# Editing a nanobody against a GntR-type protein

The target is an HTH gntR-type domain-containing protein from Bacillota.

Target sequence: MEENKSEKVVQLPVYQKIAADIAAKIAERKYLVGEKIYSRSVIASQYSVSPETARKAICILADLEIVSTTKGSGVTILSQEKAWRFLQQFNSVQTIHNYKKDLLDNISRQKKELDNLNEKVAALIESTNRFQMLHPFMPYEFEILSEMLCIGKTLAELRFWEHTTATVIAIRRNGEVLISPGSYATLNEKDIIYFIGDEYSPDRVTNFLLQKC

Starting nanobody, numbered sequentially: DVQLVESGGGLVQAGGSLRLSCAASGFTFSNTNMYWGRQAPGKGREWVSGITRRGGPTAYASSVKGRFTISRDNAKNTLYLQMNNLKPEDTALYYCAKPKNPRIVFGSTSFLAYWGQGTQVTVSS

Modelled complex:
């Protein structure tokens, strides 16, 4: 589950940025340990945020013992060292956030590139198919199936041409091609026959070979 | 664009039955011979059954003859495979297929056929 996936969700909360800025001033000794800085309302005014946002920022620093709060007395600085440690962790979290965003952007870009490649492959396949259709003397192909009763008979015994008006020009058998097999060639299971004929020859061959001889 | 969408797969006990369907679009189904093929895990794709454009004749691989029945409904552009007495060795991804181009009349080899995405059939022992 992506925890930080949108711009509004990916943005660091404003109160965390304010807490980091106050911690930086403590670490730089712009606010001294023991010094009281003014109330949440003054901090809210200084950073142009709501009083609730300022309260959340101060609560982070108080929970980490960087400051203390007393009702009506404002915010007292407790520790420069703890402010510095918070800044180191804050910067590390920011770096991790940036790495996560960069990785997700890279994945999205690669997906787009993969989609583009898929489109180019589809276009190549279409162009190859059109090229094959422009060669009208390419033979028809038919794979001999296990249930044909004509298996083991020669083309002459079948009277193949008379029934189909197709001429068998090659037979592919066991990975080898038998060119010009002639009328005494037999039809075996798993043969691929290559034949030429008219526009009706494919149907005639199909009906003949799939019916009883 | 040509689309072949298989459905009806699932998990079934040995001896059980399933009926596969293949919805076809993007070509003239009633003018096209059709087939079923399957691919078991780690094995090559094998031909299962074929049917002519008019609904007969039909043909079957020896491993399924007598148990499987291919049929088609040209009015619905749908191809079917009724599988009875299923065995664990029938476990496979089942594809419907058509010839890749008009010169291929029948052919189960992968470069001769256009395939669907497939539907999984799993037969438990």
């Amino acid at each position: 589950m992506e925890e930080n996936k949108s711009e509004k969700v990916v943005q660091l909360p404003v109160y965390q940025k304010i807490a980091a800025d106050i911690a930086a001033k403590i670490a730089e000794r712009k606010y001294l340990v023991g010094e009281k800085i003014y109330s949440r309302s003054v901090i809210a005014s200084q950073y142009s945020v709501s009083p609730e946002t300022a309260r959340k920022a101060i609560c982070i620093l108080a929970d980490l013992e960087i400051v203390s709060t007393t009702k009506g007395s404002g915010v007292t600085i407790l520790s420069q060292e703890k402010a510095w440690r918070f800044l180191q962790q804050f910067n590390s979290v920011q770096t991790i956030h940036n790495y996560k965003k960069d990785l997700l952007d890279n994945i999205s870009r690669q997906k787009k590139e993969l989609d583009n490649l898929n489109e180019k492959v589809a276009a190549l396949i279409e162009s190859t198919n059109r090229f094959q259709m422009l060669h009208p003397f390419m033979p028809y192909e038919f794979e001999i199936l296990s249930e044909m009763l004509c298996i083991g008979k020669t083309l002459a015994e079948l009277r193949f041409w008379e029934h189909t008006t197709a001429t068998v020009i090659a037979i592919r058998r066991n990975g080898e091609v038998l060119i010009s097999p002639g009328s005494y060639a037999t039809l075996n299971e798993k043969d691929i026959i290559y034949f030429i004929g008219d526009e009706y020859s494919p149907d005639r061959v199909t009906n003949f070979l799939l019916q009883k001889c | 664009d040509v689309q072949l969408v298989e459905s009806g797969g699932g998990l079934v006990q040995a001896g059980g039955s399933l009926r596969l369907s293949c919805a076809a679009s993007g070509f003239t189904f009633s003018n096209t011979n059709m087939y079923w093929g399957r691919q078991a895990p780690g094995k090559g794709r094998e031909w299962v059954s074929g049917i002519t454009r008019r609904g007969g004749p039909t043909a079957y691989a020896s491993s399924v003859k007598g148990r499987f029945t291919i049929s088609r409904d040209n009015a619905k552009n749908t191809l079917y495979l009724q599988m009875n007495n299923l065995k664990p060795e029938d476990t496979a991804l089942y594809y419907c297929a058509k010839p890749k181009n008009p010169r291929i009349v029948f052919g189960s080899t992968s470069f001769l056929a256009y395939w669907g995405q497939g539907t999984q059939v799993t037969v438990s022992s």

All structures and outcomes here are a structural model's predictions, unverified by experiment.

1. Would the binder edits R103->W and G107->R be worth keeping? Prediction: No, binding declines sharply. In the parent sequence, R103 in CDR3 hydrogen-bonds to the backbones of target M138 and E141, while G107 grazes target E143. The mutant cannot be placed reliably, so neither edit can be singled out.

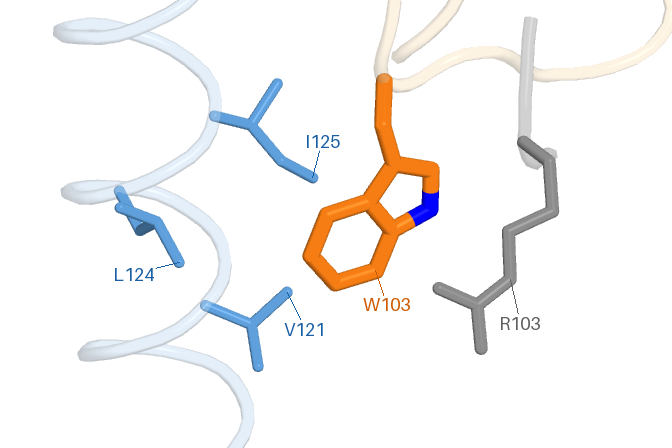
R103->W near target V121, L124 and I125, with the old binder overlaid on the new pose (old side chain gray, new orange, target blue). The close-ups each come from a single predicted structure, whose polar contacts are dashed; the description keeps to bonds found in a majority of the models.

2. Does a mutant with P57->A and A59->F lose or gain modelled affinity? Prediction: It gains affinity. In CDR2, P57 rested on target L210. Now A57 meets target D203 and T206, while F59 covers T206 and L210, plausibly because its ring reaches nonpolar surface that alanine hardly could. Binder T52 and G56 add hydrogen bonds to target D203 and N207. Both edits join the parent sequence.

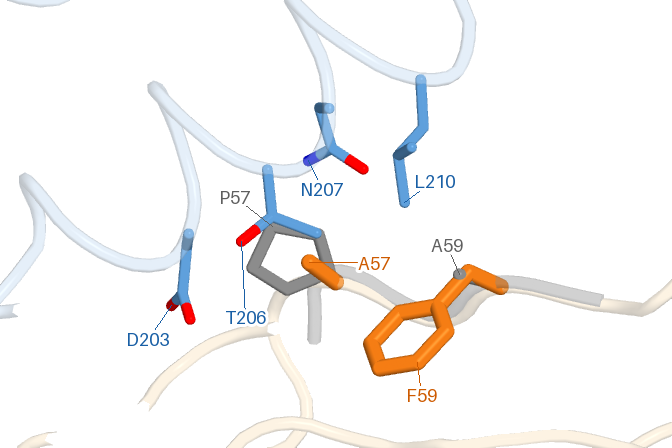
P57->A and A59->F, overlaid beside target D203, T206, N207 and L210.

3. Is combining A57->Q, K100->N and V105->K a gain, a loss or neutral for binding? Prediction: A large loss. No dependable pose emerges. Binder V105 normally nestles against target Y140, F142 and P202, where a charge is probably unwelcome, though the other edits may also contribute.

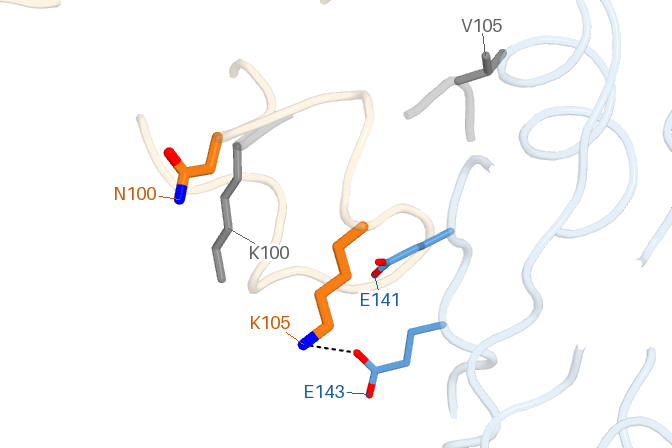
V105->K and K100->N, overlaid near target E141 and E143.

4. Is complex formation favored or disfavored by R103->E and Y114->R? Prediction: Disfavored. Binder E103 keeps the backbone pairing with target E141 but loses the hydrogen bonds to M138 and Y140. Its negative charge also sits near E141, suggesting repulsion. The pose shifts, and binder position 114 loses its faint contact with target I125.

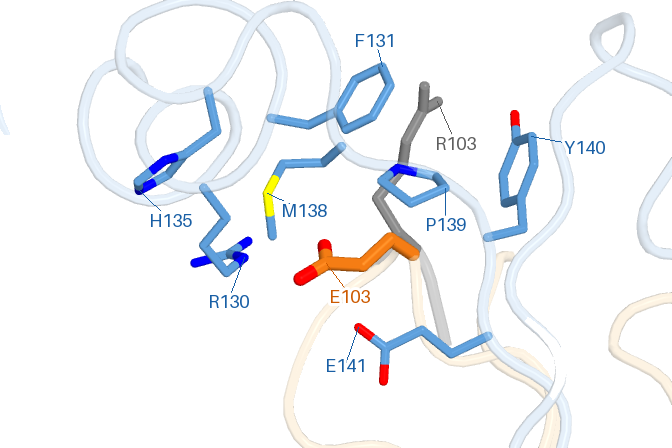
R103->E with target M138, Y140 and E141.

5. Do T52->R, P99->S and P102->Y weaken the interaction? Prediction: Yes, greatly. In the parent sequence, T52 hydrogen-bonds to target D203, P102 lies against target N129 and M133, and P99 has no lasting contact. Bulkier side chains may not fit at 52 or 102, but the mutant's placement is too uncertain to tell.

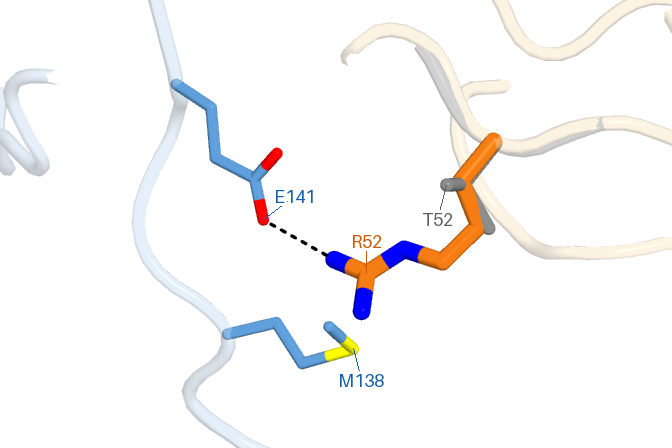
T52->R, overlaid near target M138 and E141.

6. Do R103->H, V105->F and G107->R together raise affinity? Prediction: No, they reduce it severely. Binder R103 and V105 both pair with the backbone of target E141. Reshaping this stretch may disturb that pairing, although there is no trustworthy pose to inspect.

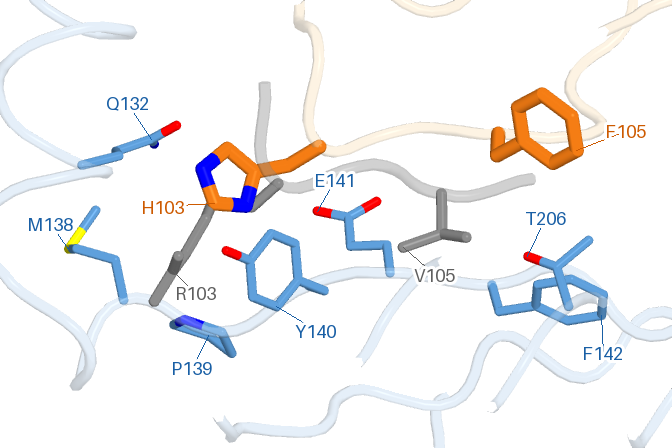
R103->H and V105->F with target M138, Y140, E141 and F142.

7. Would N31->W and G56->N be worth adopting? Prediction: Not especially; binding barely changes. W31 in CDR1 gains contact with target R130 and M133. Binder position 56 trades its hydrogen bond to target N207 for one to D203, which binder T52 releases. Gains and losses may cancel, and neither edit is kept.

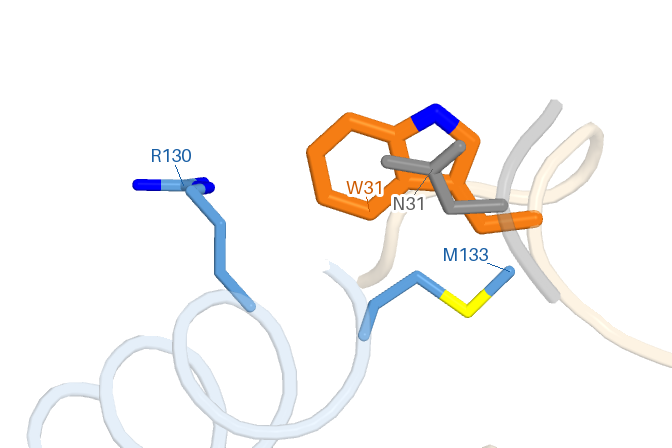
N31->W beside target R130 and M133.

8. Does a mutant carrying F59->L, R103->W and G107->E lose or gain affinity? Prediction: Neither. The nanobody docks differently, with L59 on target Y15 and K56, W103 among target L64, R85, F86 and Q89, and E107 hydrogen-bonded to target Y15. This says little about what the original site tolerates, and the parent sequence stays.

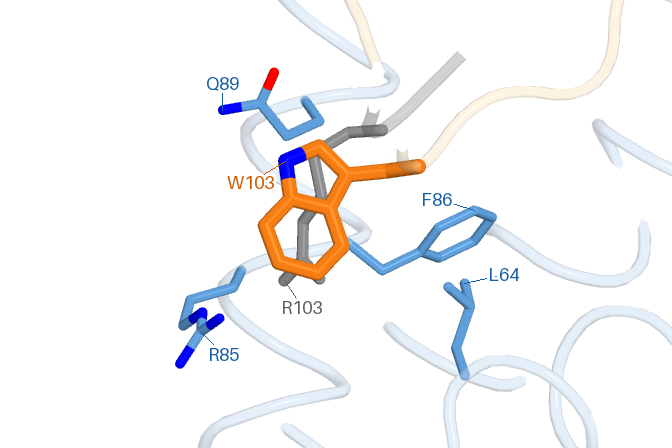
R103->W, overlaid among target L64, R85, F86 and Q89.

9. Do A57->K and K98->R count as a gain, a loss or neutral for binding? Prediction: A loss. The pose shifts, and binder position 57 leaves target D203 and T206 for N207. Binder R98 remains positive yet loses lysine's salt bridge to target E126, so charge alone seems insufficient.

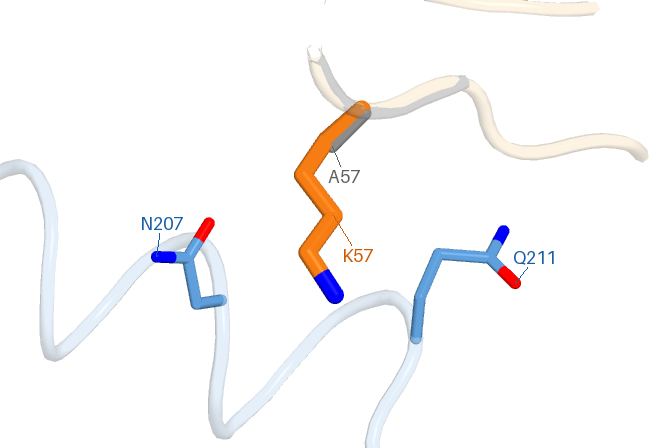
A57->K, overlaid near target N207 and Q211.

10. Do R53->K and P102->L favor or disfavor the complex? Prediction: They disfavor it. Both binder positions leave target M133 as the pose shifts: K53 reaches target Y140 and E199, and L102 meets target M138 and Y140. Binder R103 loses its hold on M138, perhaps displaced by the leucine.

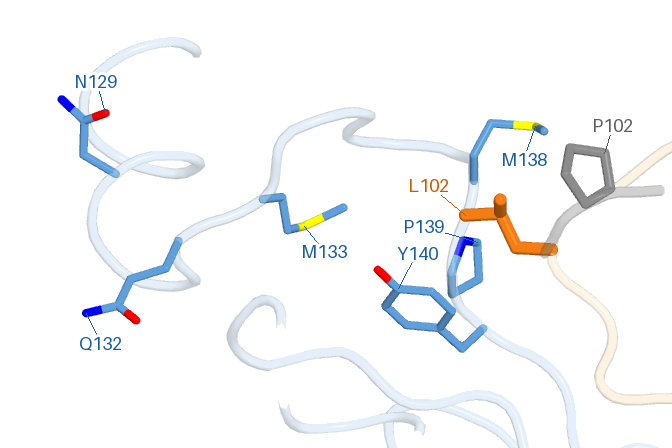
P102->L with target N129, M133, M138 and Y140.

11. Do N31->W and T32->Y weaken the interaction? Prediction: No, it tightens. These CDR1 positions previously made almost no contact. Now W31 spreads across target N129, R130 and M133, and Y32 hydrogen-bonds to N129. The larger aromatics appear to bridge a gap to this helix, and both enter the parent sequence.

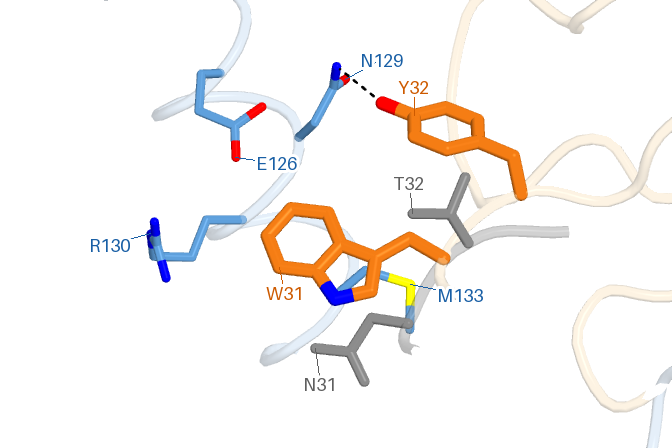
N31->W and T32->Y with target E126, N129, R130 and M133.

12. Are Y32->Q and P102->Y a gain-of-affinity pair? Prediction: No, affinity falls steeply. Binder Q32 loses the hydrogen bond to target N129, while Y102 sits on target M138 and Y140 instead of N129 and M133. The shift echoes mutant 10, suggesting that compact proline fits this spot better.

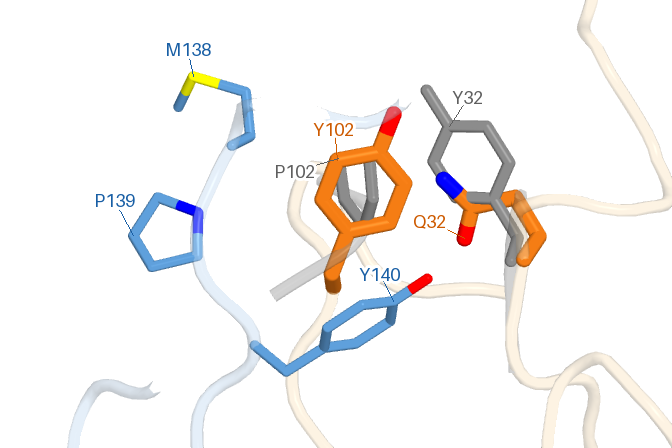
P102->Y and Y32->Q, overlaid with target M138, P139 and Y140.

13. Would T52->W, R103->Y and V105->S be worth keeping? Prediction: No, binding declines drastically. The edits remove the hydroxyl facing target D203, the arginine bonding to target Q132, H135 and M138, and the nonpolar side chain against target F142. Without a credible pose, their separate effects remain unclear.

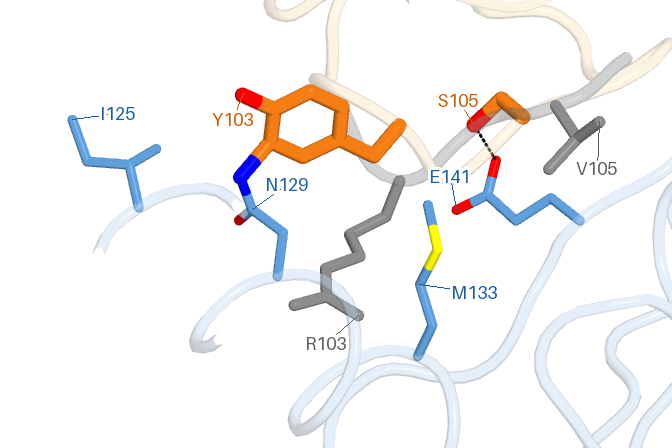
R103->Y and V105->S, overlaid with target I125, N129, M133 and E141.

14. Is affinity lost or gained with F59->L and R103->I? Prediction: Much is lost. Binder L59 retains target L210 but lets go of T206. Binder I103 keeps only the backbone pairing with target E141. Isoleucine's side chain cannot donate hydrogen bonds, which likely explains part of the drop.

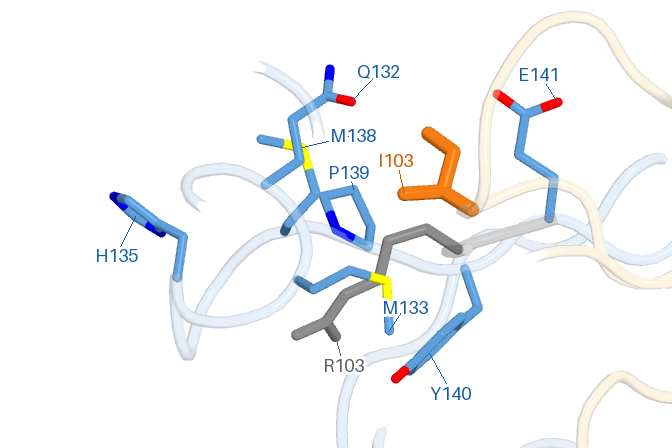
R103->I with target Q132, H135, M138 and E141.

15. Are T28->I and R103->W a gain, a loss or neutral for binding? Prediction: A large loss. Binder position 28 had little contact to lose. W103 lies against target M138, Y140 and E141 but keeps only the backbone hydrogen bonding to E141, and binder Y32 releases target N129. Aromatic bulk seems a poor replacement for arginine's polar network.

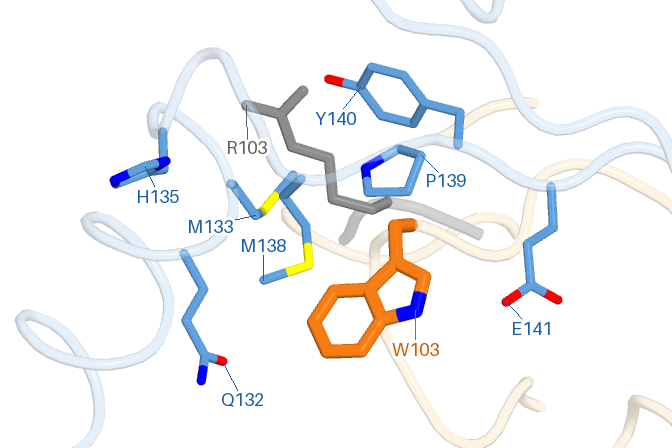
R103->W with target Q132, M138, Y140 and E141.

16. Is complex formation favored or disfavored by Y32->T, N101->Y and R103->W? Prediction: Disfavored. In a shifted pose, binder Y101 meets target N118 and E119, and W103 finds a broad patch including target V121, I125 and F131. This apparently fails to repay the hydrogen bonds lost at binder positions 32 and 103, or W31's lost contacts.

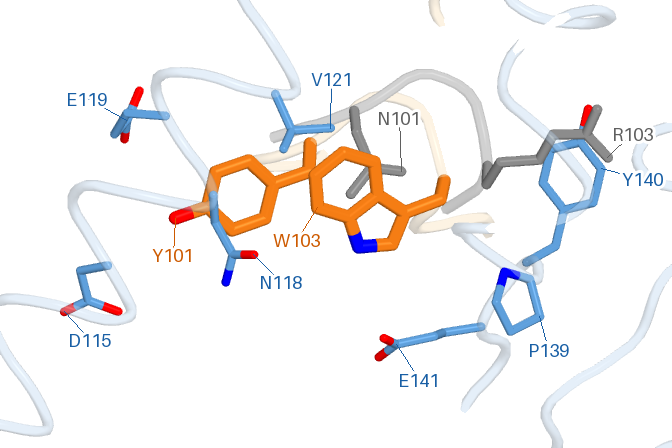
R103->W and N101->Y with target N118, E119, V121 and Y140.

17. Do N33->S, R54->L and I104->H weaken the interaction? Prediction: No, it tightens. Binder L54 rests against target E199 and Y200, giving up arginine's salt bridge and hydrogen bond there. Binder position 33 still has no lasting contact, and 104 still only brushes target E141. The contacts do not explain the gain, but all three edits are kept.

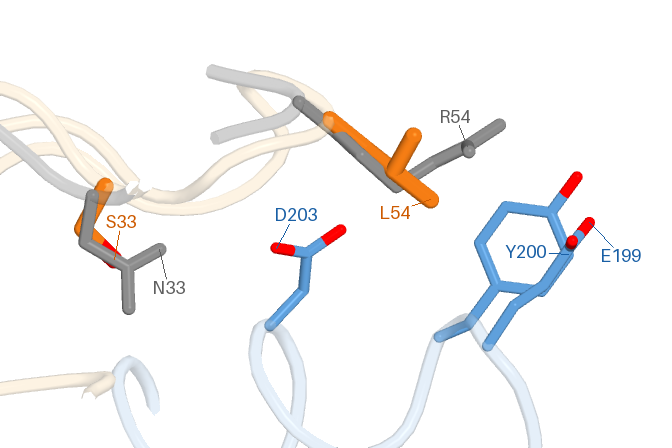
R54->L and N33->S with target E199, Y200 and D203.

Mutant 17 is the best design overall, predicted to bind far better than the start. It carries N31->W, T32->Y, N33->S, R54->L, P57->A, A59->F and I104->H.

Final sequence: DVQLVESGGGLVQAGGSLRLSCAASGFTFSWYSMYWGRQAPGKGREWVSGITRLGGATFYASSVKGRFTISRDNAKNTLYLQMNNLKPEDTALYYCAKPKNPRHVFGSTSFLAYWGQGTQVTVSS

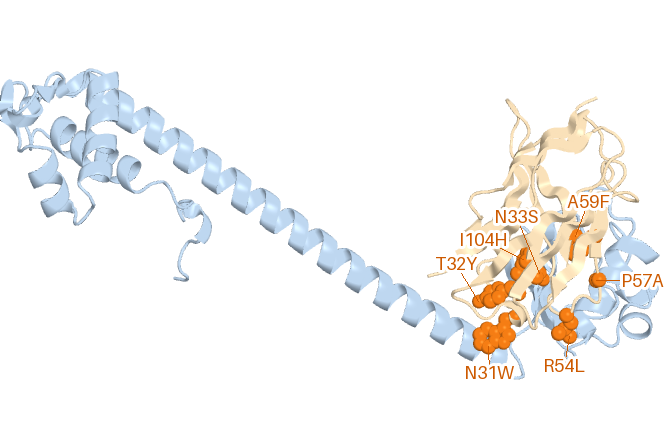
The final complex, with the target pale blue, the binder pale orange and the changed side chains as orange spheres.

Against this target, the predictions favor a CDR3 that pairs backbone to backbone with the target strand at E141 and E143. Within that binder loop, they favor compact proline at 102, arginine at 103 to hydrogen-bond with the target backbone between Q132 and M138, and nonpolar V105 and F106 against target F142.

Around this core, they favor binder aromatics at 31 and 32 facing the helix at target N129. In CDR2, they favor threonine at 52 for target D203, with a small residue at 57 and phenylalanine at 59 along target T206 and L210. Binder S33, L54 and H104 are supported only as a set.

The predictions argue against replacing binder R103 or V105, enlarging 52 or 102, or putting long polar side chains at 57. Because every mutant combines edits, these preferences for individual positions remain inferences.